# Mutating a minibinder against a Burkholderiaceae glutaredoxin

The starting design is a 94-residue minibinder that rests two helices against a glutaredoxin from Burkholderiaceae. All structures and outcomes here are computed, and none comes from an experiment.

Target sequence: MTKTAPLTLYGRAWCHLCDDMRAALEPLLAEFGAQLVVIDVDSDPLLEARYNELVPVLVCDGVQLCHYHLDEARVRGALAARVAGAEPAR

Starting design: SKIKFSMAMIKRAPKEADKVLKEEGIESATRKKALKKKLMIVAEDFHVEVGPGVEIEKDEMEKRLNEFAEEKLGDDKEAIDIVKKAIERVFALQ

Here is the predicted structure of the unmutated complex.
């Protein structure tokens, strides 16, 4: 079981870009053993206000990594950094 | 007057497409879903390409979106027709 927080995808219904981002994420999630939570921005007025024009938005540990299209390099870098930071100090 | 092609307009598109599909007598759930997906591809890709903050005259925005739909959908005349009619309905609400 993973000990790290999931990545969050802010999306909505009838969102082709959201579907594409989820599909592009799948191999990265599998490679790093990471989890994804999908949140519908229309379910919360504060999320809609923040993300409506940016959807889909991918966030890791409170940091927006990309929006509209997956930035594989940024996502891979963030996931790799979590693994490196989790190794025991000597 | 000038408008943005906003996410609010894009969110209405599936609903307006349902009205067009009903008017056209298209009842198959599979066909309706496929046509609505093509509409969303056009609308979302145009939103990204034109830029969400760009304002231009309403008629010019609609013209550009219709041209984008033709380019994006190529030879799919049925999809182009349905998508343009849904676009017309969405712009009429503005």
């Amino acid at each position: 079981m993973t000990k790290t927080a999931p990545l969050t995808l802010y999306g909505r219904a009838w969102c082709h870009l959201c579907d594409d981002m989820r599909a592009a994420l799948e191999p990265l999630l599998a490679e790093f053993g990471a989890q994804l939570v999908v949140i519908d921005v229309d379910s919360d007025p504060l999320l809609e206000a923040r993300y409506n024009e940016l959807v889909p938005v991918l966030v890791c540990d409170g940091v927006q990594l990309c929006h509209y299209h997956l930035d594989e390099a940024r996502v891979r870098g963030a996931l790799a950094a979590r693994v490196a930071g989790a190794e025991p100090a000597r | 007057s000038k408008i943005k092609f906003s996410m609010a307009m894009i969110k209405r598109a599936p609903k307006e497409a349902d009205k067009v599909l009903k008017e056209e007598g298209i009842e198959s759930a599979t066909r309706k879903k496929a046509l609505k997906k093509k509409l969303m591809i056009v609308a979302e890709d145009f939103h990204v390409e034109v830029g969400p903050g760009v304002e231009i005259e309403k008629d010019e925005m609609e013209k550009r979106l219709n041209e984008f739909a033709e380019e994006k959908l190529g030879d799919d005349k049925e999809a182009i027709d349905i998508v343009k009619k849904a676009i017309e309905r969405v712009f009429a609400l503005q």

On binder helix 1, M7 lies against target R12, N52 and E53, with a backbone hydrogen bond to E53. Binder K11 forms salt bridges with target D42 and E48, close to the like-charged target R12. Binder P14 joins K36 and M40 of helix 2 around target W14.

Further along helix 2, I41 and D45 meet target H16, E44 hydrogen-bonds to the backbone of target H16 and L17, H47 hydrogen-bonds to target E53, and V48 touches target Y68.

Each candidate mutates the baseline, meaning the best binder design so far, and is compared with it.

## K33E

K33E, on helix 2, is predicted to leave binding about the same. Both lysine and glutamate only graze target W14, which may be why reversing the charge matters so little. The baseline keeps K33.

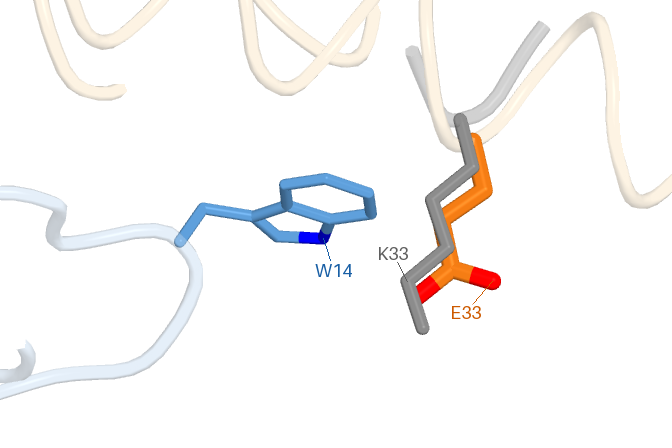
K33E near target W14, with the old side chain in gray, the new one in orange and target residues in blue. Dashes in these pictures mark polar contacts in a single prediction; the text goes by what most predictions agree on, which may be fewer bonds.

## E44I

E44I is predicted to impair binding severely. The glutamate fits against target C15, H16 and L17 and hydrogen-bonds to the backbone of the latter two. An isoleucine side chain cannot make those bonds, a likely reason this candidate has no reliable placement on the target.

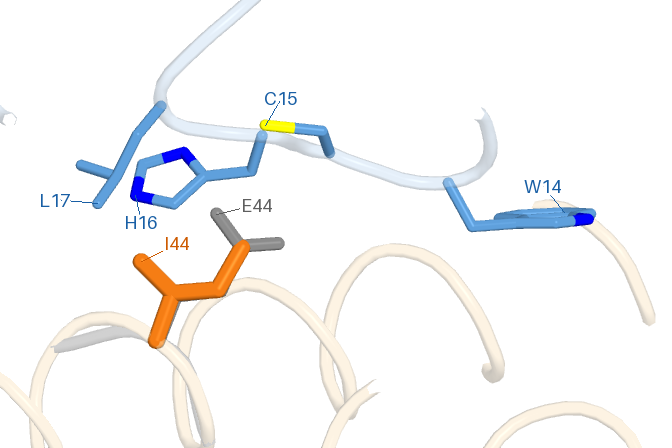
E44I laid onto the earlier design's pose, beside target W14, C15, H16 and L17.

## V48K

V48K is computed to be strongly unfavorable. Valine gives target Y68 a compact, nonpolar partner on helix 2. With lysine the binding mode is uncertain, and a long, charged side chain probably suits this spot poorly.

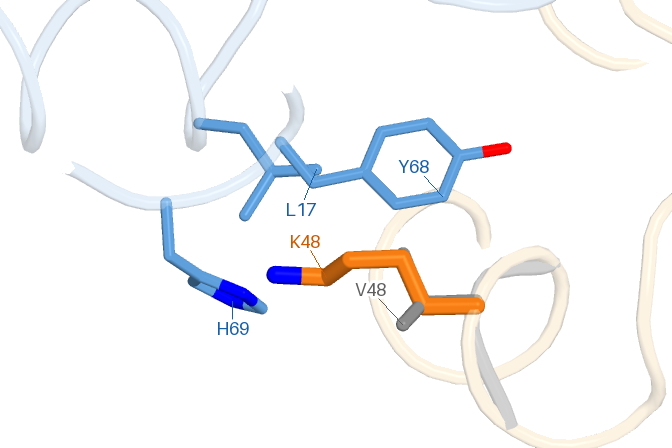
V48K overlaid on the earlier design's pose, with target L17, Y68 and H69.

## M7L

M7L is predicted to diminish binding sharply. Methionine lies along target R12, N52 and E53, whereas the leucine candidate yields no dependable complex. Both are hydrophobic, so shape may be the issue: a flexible, unbranched chain can fit where a branched one cannot.

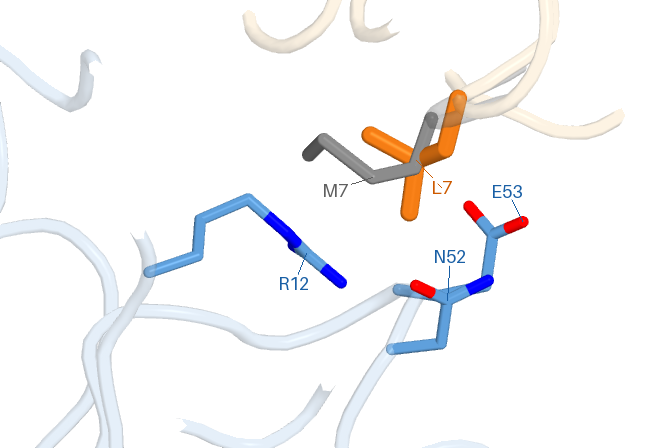
M7L with target R12, N52 and E53.

## E44K/D45L

The pair E44K/D45L is computed to be highly unfavorable. It removes the carboxylates that hydrogen-bond to target H16 and L17, and no convincing pose remains. Losing E44 could be enough, given E44I, but the share due to D45L is unknown.

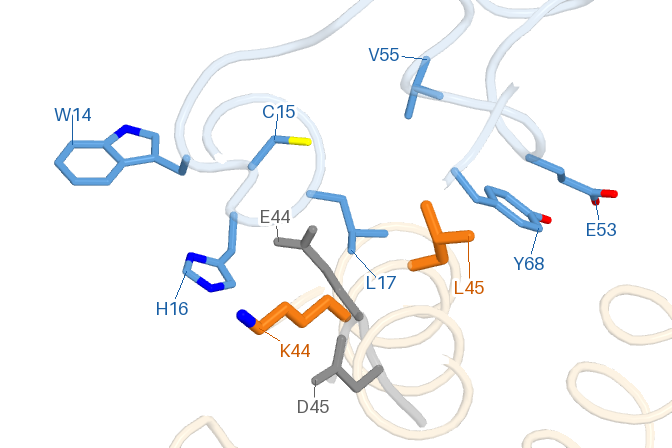
E44K/D45L with target residues including C15, H16 and L17.

## V48Y

V48Y is predicted to impair binding, though less than V48K. A tyrosine could in principle stack on target Y68, valine's partner, but the modelled pose is too uncertain to show this. The ring may simply need more room than the site offers.

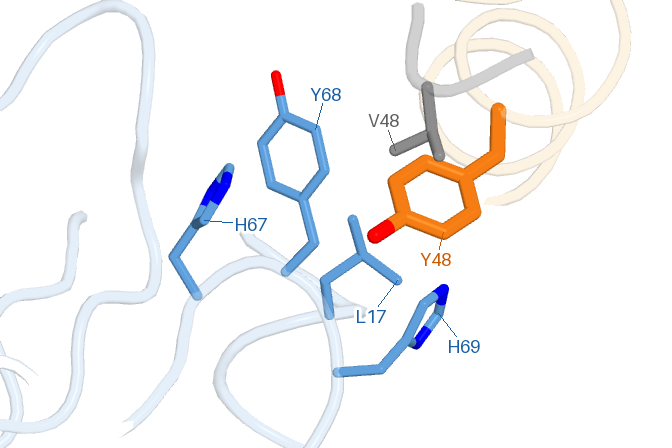
V48Y near target L17, H67, Y68 and H69.

## I41M

I41M is computed to be roughly neutral. Methionine rests on target H16 as isoleucine does, so it appears to supply a comparable nonpolar surface on helix 2. The baseline retains I41.

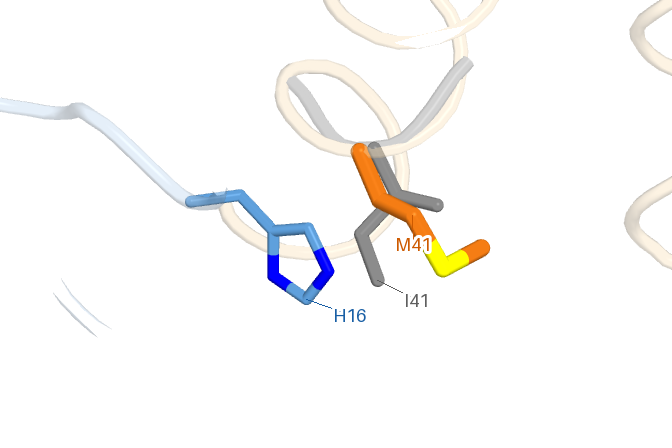
I41M beside target H16.

## I41Q

I41Q is predicted to diminish binding. Glutamine still lies against target H16, so the contacts alone do not explain the drop. Its amide may be a poorer packing partner for the ring than isoleucine or methionine.

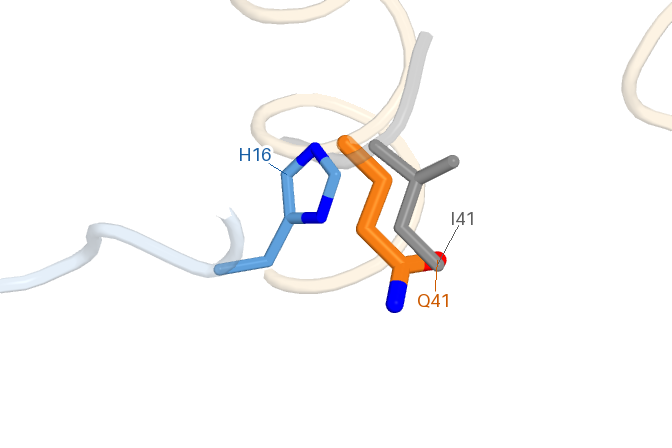
I41Q beside target H16.

## I41F

A phenylalanine at the same position, I41F, is computed to be unfavorable. Isoleucine's contact with target H16 gives way to an ill-defined complex. Hydrophobicity alone is apparently not enough, and the rigid ring may be hard to accommodate.

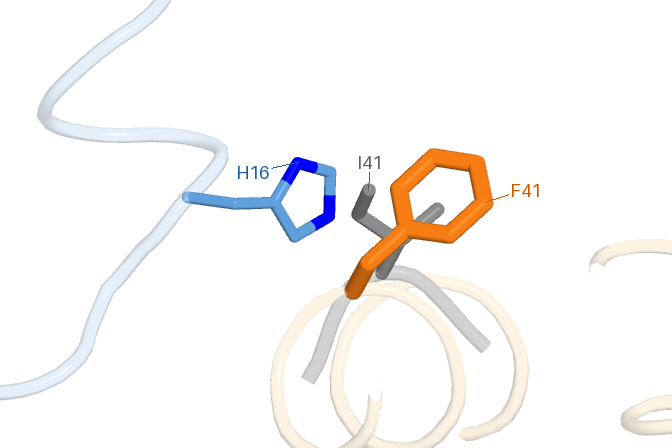
I41F beside target H16.

## E44Q

Predicted binding is essentially unchanged by E44Q. Glutamine keeps the fit against target C15, H16 and L17, preserves the backbone hydrogen bonds and adds a hydrogen bond to H16. This suggests that accepting hydrogen bonds matters more here than carrying a negative charge. E44 stays in the baseline.

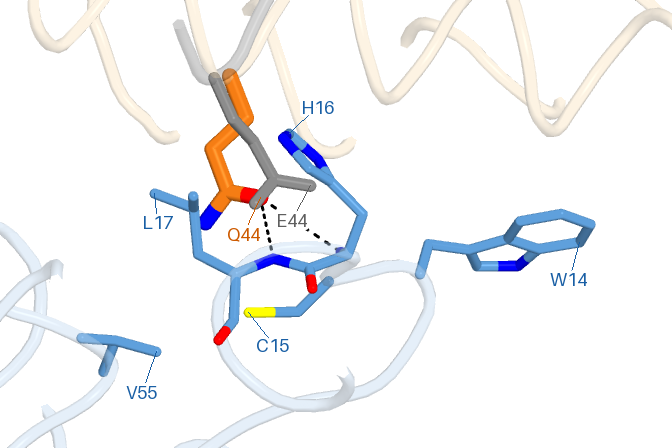
E44Q with target W14, C15, H16, L17 and V55.

## P52L

P52L, in the loop after helix 2, is predicted to improve binding. Proline only skims target E53 and Y68, while leucine settles against E53. Its longer reach plausibly lets it cover the nonpolar stretch of that glutamate, though removing proline may also relax the loop. This candidate becomes the baseline.

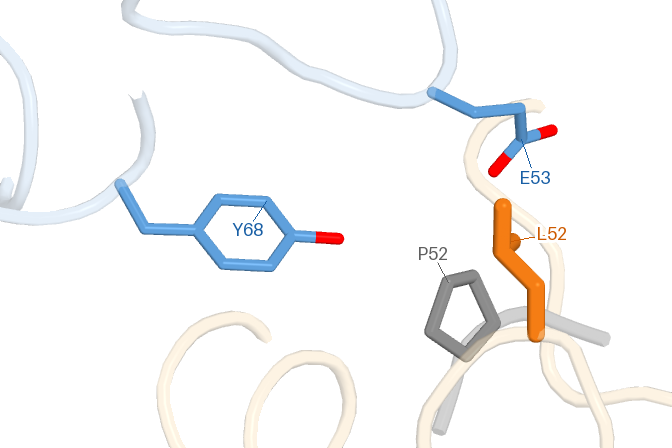
P52L with target E53 and Y68.

## K11A/E44D

On the P52L baseline, K11A/E44D is predicted to impair binding greatly. Alanine cannot form lysine's salt bridges to target D42 and E48, and aspartate shortens the side chain that reaches the backbone of target H16 and L17. With no trustworthy pose, this candidate alone cannot tell us which change is responsible.

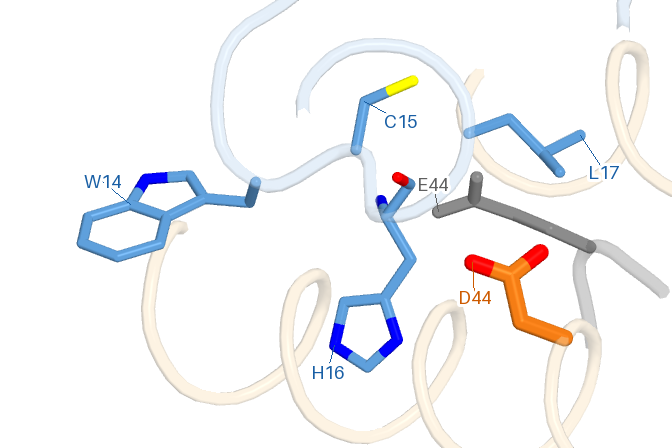
The E44D mutation with target W14, C15, H16 and L17.

## M7R

M7R is computed to be very unfavorable. In the baseline, methionine contacts target N52 and E53, but with arginine the binder has no well-defined position. Arginine might have paired with target E53, yet it also brings positive charge near target R12. Together with M7L, this points to a close fit for methionine.

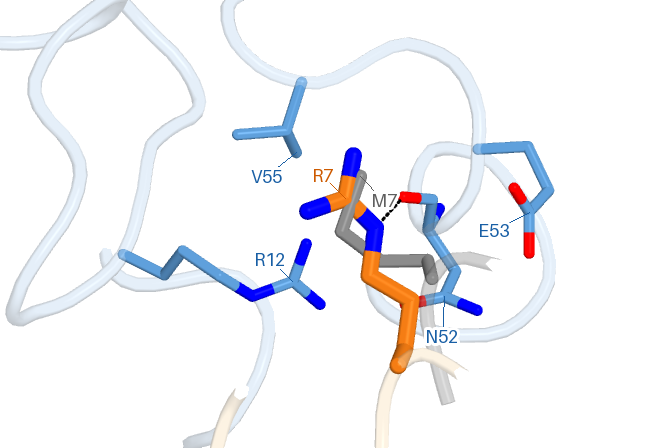
M7R among target R12, N52, E53 and V55.

## K36L

K36L makes little difference to predicted binding and is not kept. Leucine takes over the contact with target W14, suggesting that lysine serves there through its hydrocarbon stem. Elsewhere, binder M7 shifts its packing from target E53 to R12, binder H47 shifts from target Y68 to E53, and binder K11 gains a hydrogen bond to target N52.

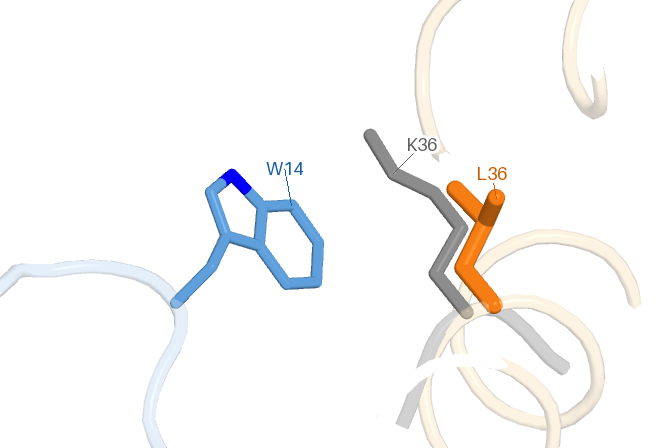
K36L beside target W14.

## I41E/E44D

Together, I41E/E44D are computed to be about neutral, and the baseline stands. Binder E41 still touches target H16, and D44 keeps the backbone hydrogen bonds to target H16 and L17 while losing contact with C15. Binder K33 gains contact with target W14, but M7 loses its hold on target E53, and D45 its hydrogen bond to target H16.

Aspartate can therefore serve at 44, at least in this pairing, which casts suspicion on K11A in the earlier pair without proving it. The tolerated E41 also shows that position 41 need not always be nonpolar.

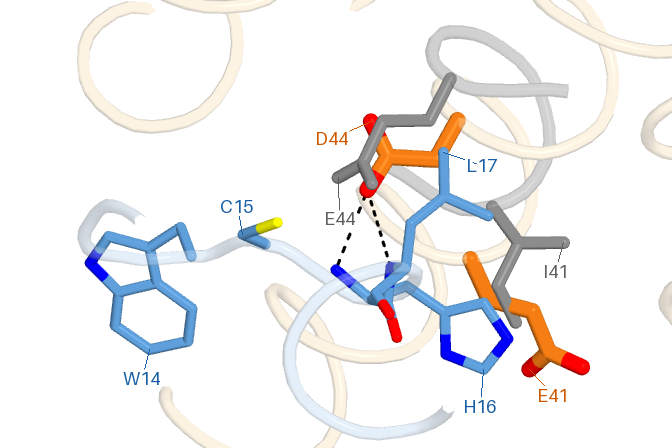
I41E/E44D with target W14, C15, H16 and L17.

## E44Y/V48T

E44Y/V48T is predicted to diminish binding. Tyrosine covers target C15, H16 and L17 without the backbone hydrogen bonds, while threonine stays against target Y68. Binder H47 loses its hydrogen bond to target E53, L52 moves from target E53 to Y68, and K33 gains contact with target W14. The missing hydrogen bonds are a plausible cause, though neither mutation is tested alone.

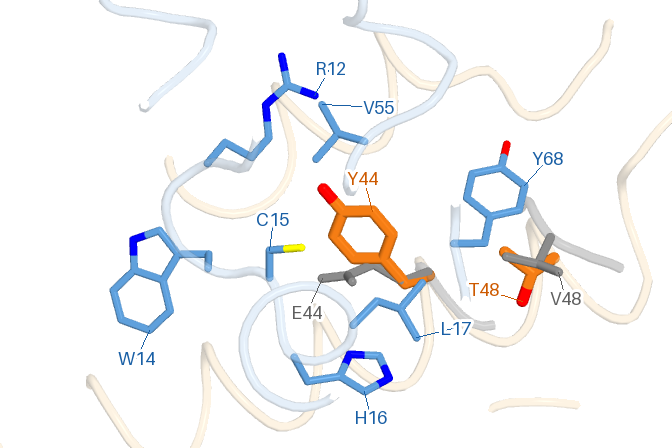
E44Y/V48T with target residues including C15, H16, L17 and Y68.

## K37F

K37F, on helix 2, is computed to be strongly unfavorable. Lysine only brushes target W14, yet the phenylalanine candidate cannot be placed with confidence. So slight a contact does not explain so large a loss.

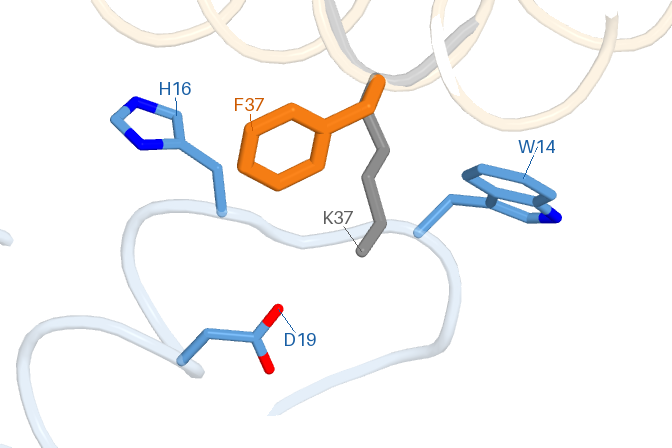
K37F laid onto the earlier design's pose, near target W14, H16 and D19.

## S6K/R12Q

S6K/R12Q is predicted to boost binding. Binder position 6, in the loop before helix 1, has only a glancing contact with target E53 as either serine or lysine. Binder position 12, on helix 1, has no persistent target contact before or after.

Lysine may be attracted to target E53, but the contacts offer no clear explanation and neither mutation can take the credit alone. Both join P52L in the baseline.

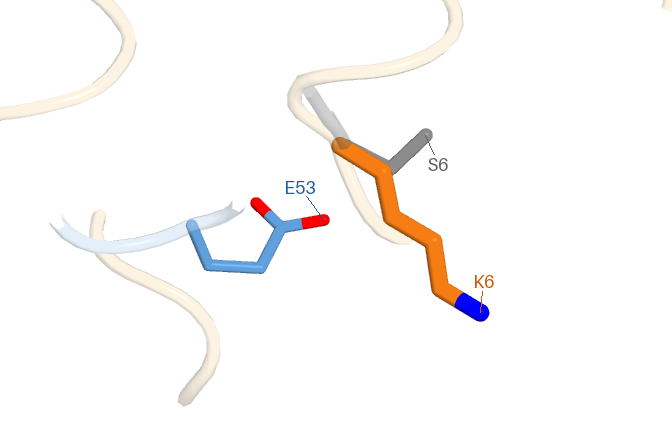
The S6K mutation near target E53.

## P14K

P14K is predicted to improve binding and is carried forward. Both proline and lysine lie against target W14. Lysine can lay a longer chain along the indole ring, and replacing proline may also let helix 1 adjust. Binder K6 now sits against target E53 and binder K37 against target W14, while binder K11 no longer packs against target R12, so the gain may be spread across the interface.

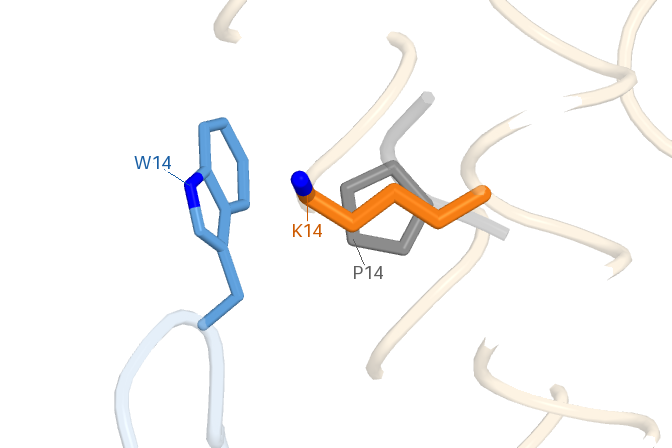
P14K beside target W14.

## The final design

The best design is S6K/R12Q/P14K/P52L. It is predicted to bind far better than the starting design, and its interface is modelled with confidence.

Final sequence: SKIKFKMAMIKQAKKEADKVLKEEGIESATRKKALKKKLMIVAEDFHVEVGLGVEIEKDEMEKRLNEFAEEKLGDDKEAIDIVKKAIERVFALQ

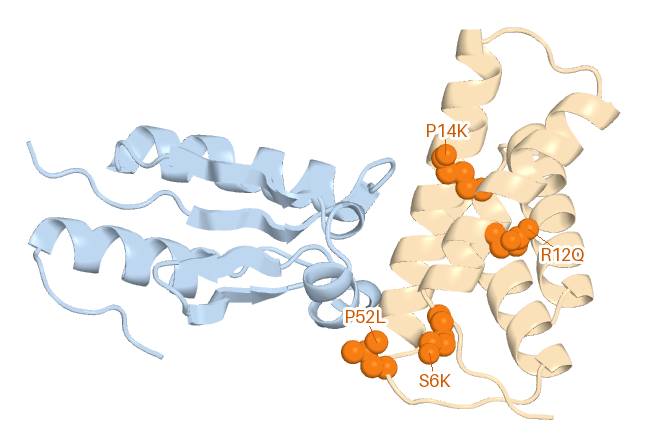
The whole final complex, with the target in pale blue, the binder in pale orange and the side chains that differ from the start as orange spheres.

## What this target wants from a binder

The predictions favor a hydrogen-bond acceptor at binder position 44, facing the backbone of target H16 and L17. Glutamate and glutamine both serve, as does aspartate alongside I41E. Nearby, they favor isoleucine or methionine at 41 against target H16, and a compact valine at 48 against target Y68.

Around target E53, the favored binder has methionine at 7, a hydrogen-bonding histidine at 47 and leucine at 52, plus K6, whose benefit is seen only together with Q12. Binder K11 supplies the salt bridges to target D42 and E48. Target W14 is surrounded by long, flexible side chains from binder K14, K36, K37 and M40, with leucine an acceptable substitute at 36. Binder M40 and H47 are never varied, so their roles rest on modelled contacts alone.

The predictions argue against giving up the acceptor at 44, and against leucine or arginine at 7, lysine or tyrosine at 48, glutamine or phenylalanine at 41, and phenylalanine at 37. Removing K11 is also suspect. Although this target surface is rich in rings, every candidate that adds an aromatic side chain is predicted to bind less well.